Researcher: The target is the U-box domain of Arabidopsis thaliana U-box domain-containing protein 7: VPPEELRCPISLQLMCDPVIIASGQTYERVCIEKWFSDGHNTCPKTQQQLPHISLTPNNCVKGLIASWCEQNGTQ

The starting design is an antibody Fv: VH: QVQLVQSGAEVKKPGASVKVSCKASGYSFDFYLINWMRQAPGQGLEWMGWILPFSGKTTYADKFQGRVTFTLDTSISTAYMELSRLRSDDTAVYYCARLRVTQLKGPFDYWGQGTLVTVSS VL: DVVMTQSPLSLPVTLGQPASISCRSSQSLLSSDGNTSLHWYLQKPGQSPQLLIYLVSNRASGVPDRFSGSGSGTDFTLKISRVEAEDVGVYYCMQNLQLPPTFGQGTKLEIK

Structure prediction before any mutation:
């Protein structure tokens, strides 16, 4: 069972392509893209209205996911 | 206007199955878990489980594991609950209710109107 | 499972008077995020439950300010400052900290 910090708050599954948004929260890219494409401009988790909807790769979390997967024998 | 509209009342014999629908409108369907509860006549509320529309992932309450199945038709924003091997003590009003996926410990903020399922011989 | 216990189970109230409903949980409902996962619903006669109060004390949209919630840990209270005819129904507390979410037995509020 992956740690909560490595799972997407939307999909509830281990992230493959973690991205950080203006609120500082991290999501699976395809999940948060769907949220924004539905016309929302808020952070799903905090409900904060965002100054922009740009996505930035979260390389720290991606590295932690890779390490967790290596330790637990998953992809 | 958030709405959850359920299918109509059903009368079933013991041993049969029932499938209740819950059609969602007025919100982003993929971002809210659909929970299923039931309420036997004159009794309190009992949680049966949930399904996440984004992934189809399900969680079933232990009491119903093996008898209940949740499914979706995302093209029409509809969730389904199927309960098999019905017995008389399954007679209840069945409710769907939504829960924000990013607030799993939050409230069920909107409920369907309920579907009465009567199981009698 | 977390057991939710309400009192009283039956609450006859004179119109215009205050009402108070107690809810106790078998274990703390404080989450690691600092929120307390305790919610209140009203089921009016012949209707589905509707959300009144979430996270102990927050009123849901459209809920009159005569409804208030309080409490912490394992002890919680729903108060109605002046009961109106439309307040008749069964009140449920619910915990959603741990699966399965569980409900209290309900408190039936009636006008005397």
């Amino acid at each position: 069972v992956p740690p909560e910090e490595l799972r997407c708050p939307i999909s509830l599954q281990l992230m493959c392509d973690p991205v950080i948004i203006a609120s500082g929260q991290t999501y699976e890219r395809v999940c948060i893209e769907k949220w924004f494409s539905d016309g929302h401009n808020t952070c799903p988790k905090t409900q904060q209205q965002l100054p922009h909807i740009s996505l930035t790769p979260n390389n720290c979390v991606k590295g932690l996911i890779a390490s967790w997967c290596e330790q637990n024998g998953t992809q | 206007q958030v709405q959850l509209v359920q299918s109509g009342a059903e009368v079933k014999k013991p041993g049969a199955s029932v499938k209740v629908s819950c059609k969602a409108s007025g919100y982003s369907f993929d971002f809210y878990l659909i929970n299923w509860m039931r309420q036997a006549p004159g009794q309190g509320l009992e949680w049966m489980g949930w399904i996440l529309p984004f992934s189809g992932k399900t969680t079933y309450a232990d009491k119903f594991q093996g008898r209940v199945t949740f499914t979706l038709d995302t093209s029409i924003s509809t969730a389904y609950m199927e309960l098999s091997r019905l017995r008389s003590d399954d007679t209840a009003v069945y409710y769907c209710a939504r829960l924000r996926v990013t607030q799993l410990k939050g409230p069920f903020d909107y409920w369907g109107q309920g579907t009465l399922v009567t199981v009698s011989s | 499972d977390v057991v939710m216990t309400q009192s009283p189970l039956s609450l006859p109230v004179t119109l215009g008077q205050p009402a108070s409903i107690s809810c106790r949980s078998s274990q703390s409902l404080l989450s690691s995020d600092g929120n307390t996962s305790l919610h209140w619903y009203l089921q009016k006669p012949g209707q589905s439950p509707q959300l009144l109060i979430y996270l102990v004390s927050n009123r849901a949209s459209g809920v009159p300010d005569r409804f208030s919630g309080s409490g912490s840990g394992t002890d919680f209270t729903l108060k109605i400052s002046r009961v109106e005819a439309e307040d008749v129904g069964v009140y449920y507390c619910m915990q959603n900290l741990q699966l399965p979410p569980t409900f209290g037995q309900g408190t039936k509020l009636e006008i005397k």

How does it sit?

Modeller: All structures and binding effects here are computed predictions, not experimental findings. Binder residues carry HC or LC for heavy or light chain, numbered sequentially along each; unprefixed residues are the target's.

The heavy chain makes the contacts. Its CDR-H1 meets helical K34, W35 and D38 and nearby loop residues. CDR-H2 covers the loop from I10 to L12 and reaches C31 and K34, while CDR-H3 spans that loop and the one containing P44.

Researcher: What does HC D30W+F54T do?

Modeller: HC D30 forms a salt bridge with K34, and HC F54 lies against I10, C31 and K34. Predicted binding is essentially unchanged, so the start remains the working design. The tryptophan leans on K34 and the threonine on S11, perhaps offsetting the lost contacts.

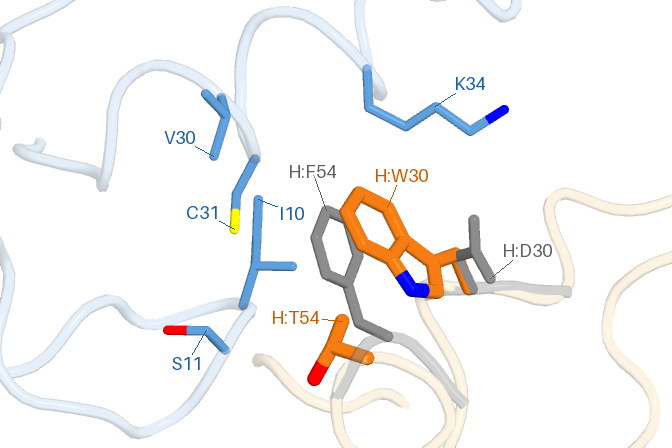
HC D30W+F54T near I10, S11, C31 and K34, with old side chains gray, new ones orange and target residues blue. Throughout, dashed lines are the polar contacts of just the one model drawn; some don't hold up in repeat predictions, and the text doesn't count them.

Researcher: And HC R100K + LC Q98E?

Modeller: HC R100 hydrogen-bonds to the P44 backbone and rests against Q47; LC Q98, in CDR-L3, has no stable contact. This mutant is inferior by the score and is dropped. Lysine only grazes Q47, suggesting that charge alone cannot replace arginine's contacts, though the noncontacting glutamate may contribute.

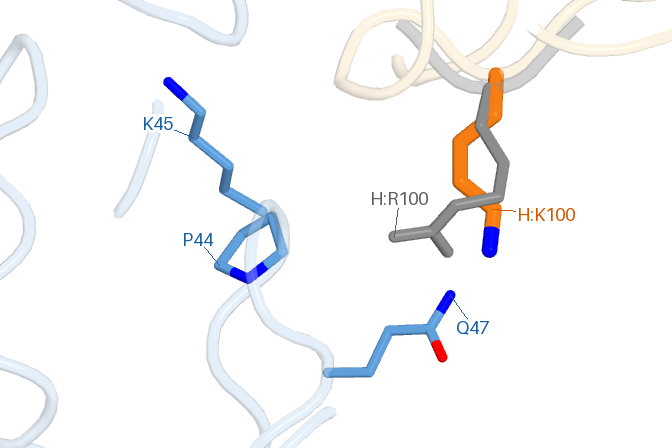
HC R100K beside P44, K45 and Q47.

Researcher: What about HC K57L+R100L?

Modeller: HC K57, in CDR-H2, makes no lasting contact, while HC R100 engages P44 and Q47. Predicted affinity increases, and this becomes the working design. HC L57 meets L12, HC L100 skims P44 and Q47, HC T102 gains I10, and HC Q103 bonds to the K45 backbone. Covering hydrophobic L12 plausibly helps, but neither mutation is isolated.

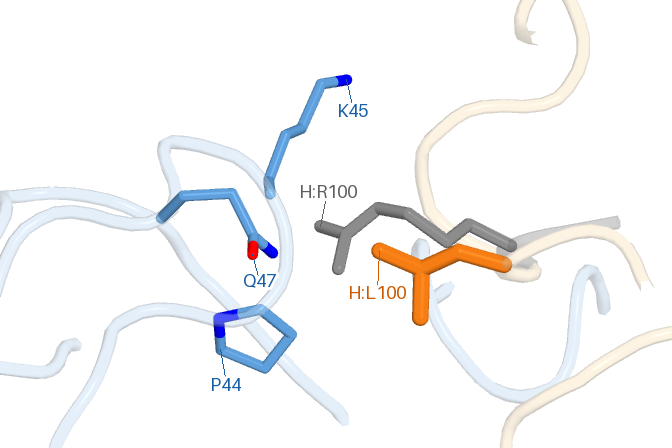
HC R100L with P44, K45 and Q47.

Researcher: How does HC S55N+P107G fare on top of that?

Modeller: HC S55, in CDR-H2, brushes S11 and Q13; HC P107, in CDR-H3, has no regular target partner. Predicted binding is improved, and both mutations are carried forward. Asparagine hydrogen-bonds to the S11 backbone, probably through its longer reach, and HC L100 settles against W35.

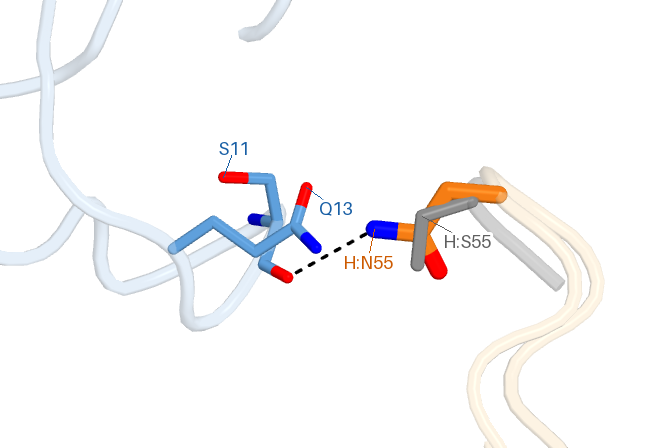
HC S55N near S11 and Q13.

Researcher: What happens with HC L100R+L104W?

Modeller: These CDR-H3 leucines touch W35 and L12, respectively. Predicted affinity decreases, so both stay. Arginine bonds to the P44 and K45 backbones, and HC K105 gains a salt bridge with E4, but tryptophan hardly reaches E4 or L12. HC L52 and HC L57 also lose L12, so the bulky ring may disrupt packing worth more than the new polar contacts.

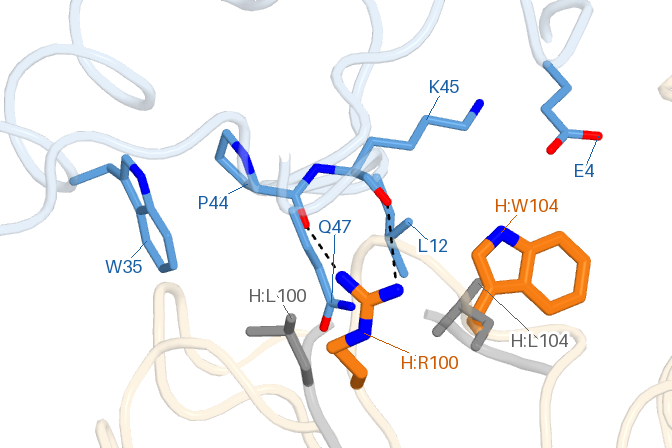
HC L100R+L104W among E4, L12, W35, P44, K45 and Q47.

Researcher: And putting the proline back, HC G107P?

Modeller: HC G107 has no persistent contact. The mutant is about level by the score, and glycine is retained. Proline finds no partner either, and HC L100 loses W35, which suggests that contact matters little. The earlier gain therefore probably comes from HC S55N.

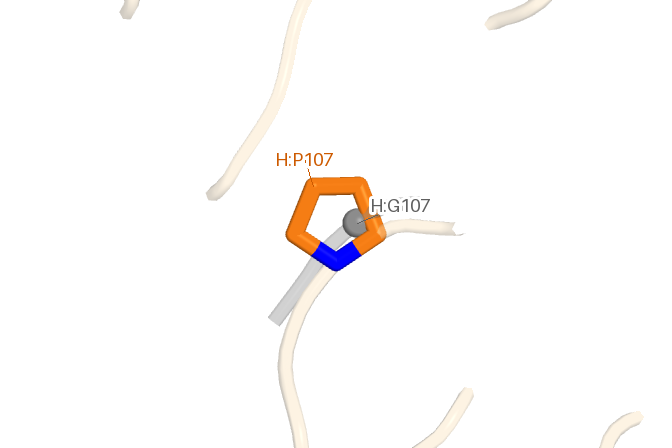
HC G107P, with no target residue close enough to draw.

Researcher: What does HC F31M+L52V give?

Modeller: HC F31 nestles against I10, K34 and W35, and HC L52 against S11 and L12. Predicted binding is sharply reduced, and the pair is discarded. The mutant cannot be placed reliably, so its contacts are unknown. Losing the aromatic face, shortening the leucine, or both may undermine the hydrophobic fit.

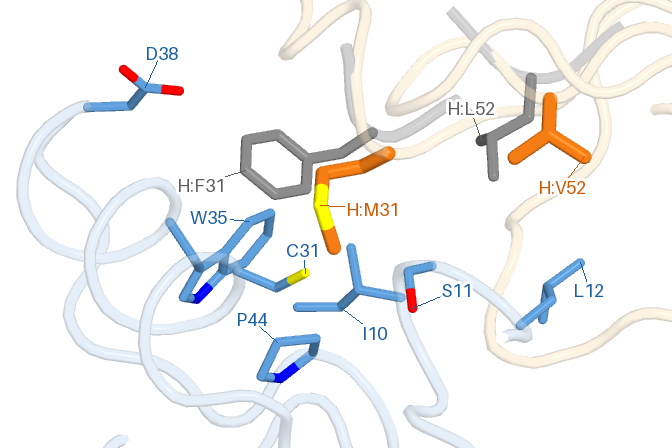
HC F31M+L52V with I10, S11, L12 and W35.

Researcher: How about HC N55S+Q103W?

Modeller: HC N55 bonds to the backbone of S11, and HC Q103 to that of K45. By the score this is inferior, and the working design stands. Tryptophan keeps the K45 bond and adds packing against Q47, while serine gives up the S11 bond. That loss is the likelier cause, given the earlier benefit of asparagine.

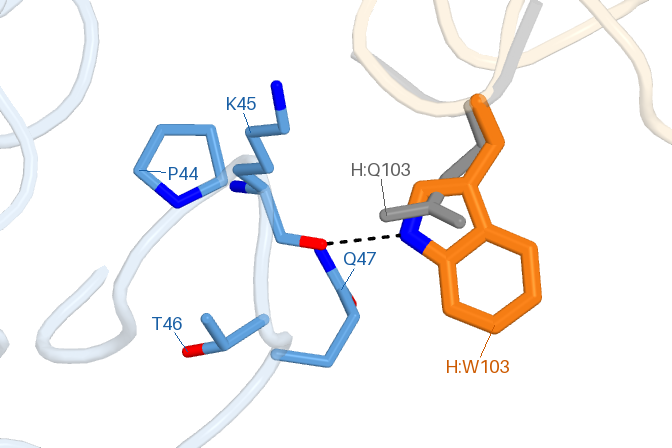
HC Q103W beside P44, K45, T46 and Q47.

Researcher: And HC L57V + LC Q98E?

Modeller: HC L57 rests on L12, while LC Q98 lacks a stable partner. Predicted affinity decreases; neither mutation is kept. Valine only brushes Q13 and seems too short for L12, and HC S28 loses its bond to D38. The glutamate again makes no steady contact, but an indirect cost cannot be excluded.

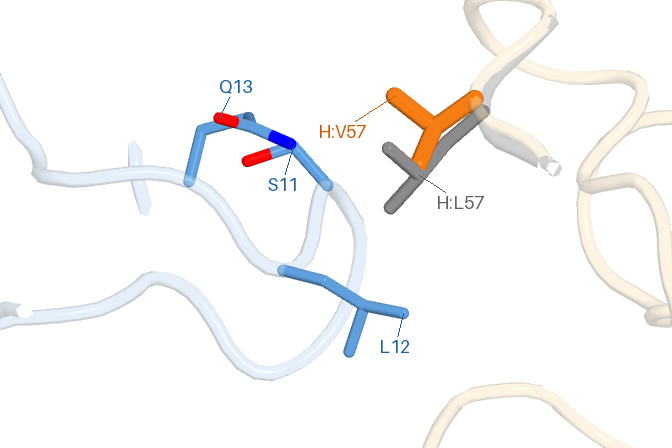
HC L57V near S11, L12 and Q13.

Researcher: What comes of HC L52I+L57A?

Modeller: Both leucines contact L12, and HC L52 also meets S11. The mutant is far inferior by the score and is set aside. Isoleucine scarcely touches L12, alanine loses contact, and HC V101 also leaves L12. Branching nearer the backbone at one position and truncation at the other probably loosen the cluster around that residue.

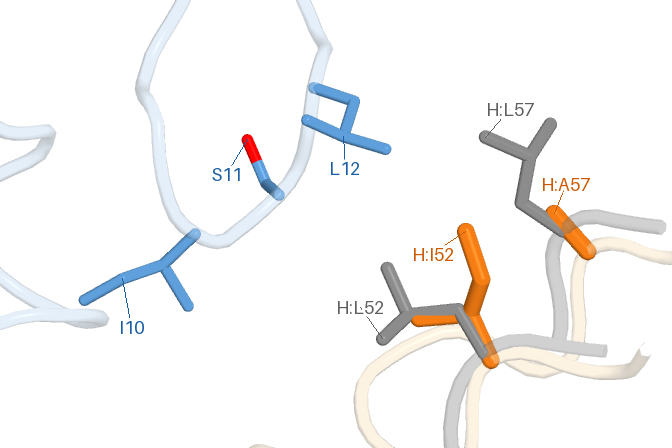
HC L52I+L57A with I10, S11 and L12.

Researcher: What about HC F54Y alone?

Modeller: The phenylalanine covers I10, C31 and K34. Predicted binding is about unchanged, so it stays. Tyrosine contacts the same residues, and its hydroxyl appears tolerated without adding anything.

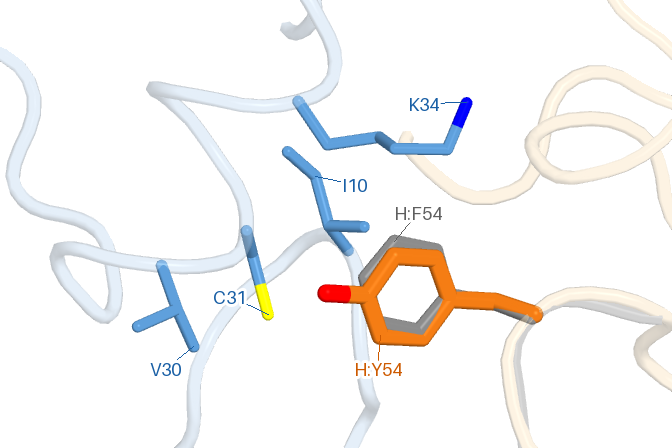
HC F54Y beside I10, V30, C31 and K34.

Researcher: And HC S28Y+T102D?

Modeller: HC S28, in CDR-H1, hydrogen-bonds to D38 and H40. HC T102 fits among P9, I10, P44 and K45 and bonds to the P44 backbone. Predicted affinity decreases greatly, and neither mutation is adopted. No dependable pose emerges. Burying a carboxylate in that largely nonpolar site could be costly, as could crowding by tyrosine.

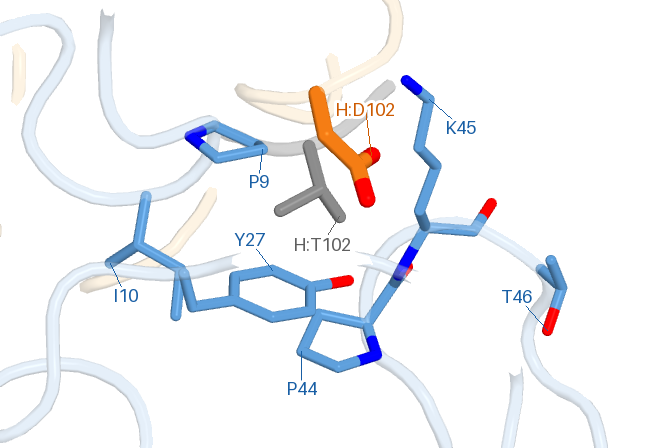
HC T102D among P9, I10, P44 and K45.

Researcher: How does HC F31Y+T102Y compare?

Modeller: HC F31 lies on I10, K34 and W35, while HC T102 bridges the P9 and P44 loops. Predicted binding is much reduced, leaving the working design as it is. HC Y31 bonds to D38 but leaves K34, and HC S28 loses its hydrogen bonds. HC Y102 reaches W35 but loses I10, K45 and the P44 backbone bond. The larger residues may displace their neighbours, though their effects cannot be separated.

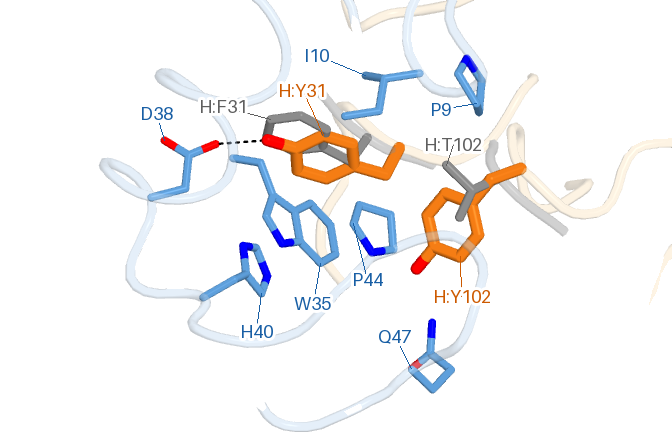
HC F31Y+T102Y with P9, I10, W35, D38, H40 and P44.

Researcher: What does HC L100K + LC S31D do?

Modeller: HC L100 touches W35; LC S31, in CDR-L1, has no consistent contact. The result is inferior by the score and is not kept. Lysine merely skims P44 and Q47, and the new aspartate finds no partner. HC S28 loses D38, HC T102 loses I10, and HC D30 approaches the like-charged D38. A less favorable seating may explain it.

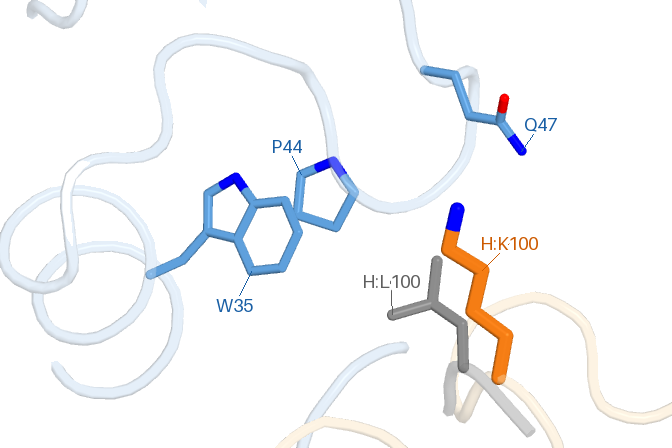
HC L100K near W35, P44 and Q47.

Researcher: And HC L104M?

Modeller: HC L104 sits against L12. Predicted affinity increases slightly, and the mutation joins the working design. Methionine also contacts L12; its flexible chain may fit a little better, though the contacts alone do not explain the gain.

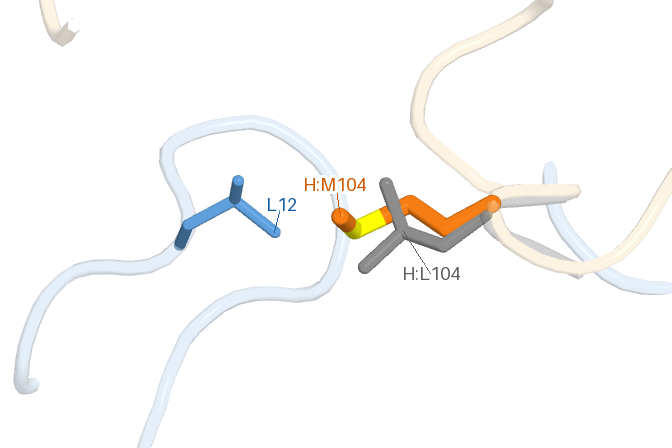
HC L104M beside L12.

Researcher: Which design is best overall?

Modeller: The one carrying HC S55N+K57L+R100L+L104M+P107G. It is far superior to the start by the score, with a confidently predicted interface: VH: QVQLVQSGAEVKKPGASVKVSCKASGYSFDFYLINWMRQAPGQGLEWMGWILPFNGLTTYADKFQGRVTFTLDTSISTAYMELSRLRSDDTAVYYCARLLVTQMKGGFDYWGQGTLVTVSS VL: DVVMTQSPLSLPVTLGQPASISCRSSQSLLSSDGNTSLHWYLQKPGQSPQLLIYLVSNRASGVPDRFSGSGSGTDFTLKISRVEAEDVGVYYCMQNLQLPPTFGQGTKLEIK

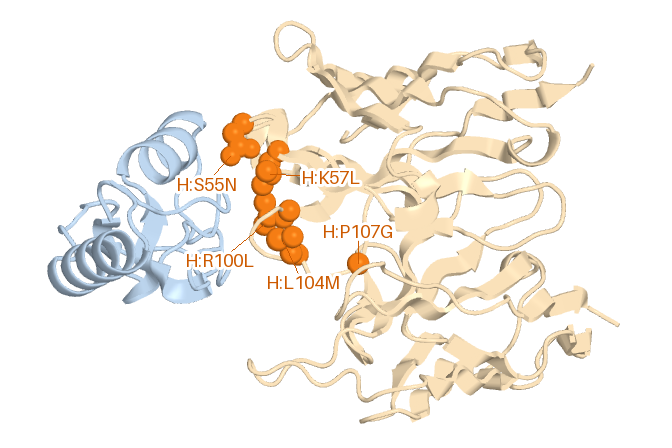
The final complex, with the target pale blue, the binder pale orange and side chains that differ from the start as orange spheres.

Researcher: So what does this target want from a binder?

Modeller: The predictions favor a hydrophobic cluster around L12, built from HC W50, HC L52, HC L57, HC V101 and HC M104. They also favor hydrogen bonds to the target's loop backbones, most clearly from HC N55 to S11, alongside compact HC T102 at P44 and HC Q103 at K45. Near the helix, they support keeping aromatic HC F31 against I10 and W35, and small, polar HC S28 by D38 and H40. Leucine looks preferable to a positive charge at HC position 100. Most of these preferences rest on paired mutations, so individual credit is tentative.

HC positions 30, 54 and 107 tolerate the changes tried. The predictions disfavor shorter or much bulkier side chains around L12, and combinations that alter HC F31, enlarge HC S28, or put a charge or large ring in place of HC T102.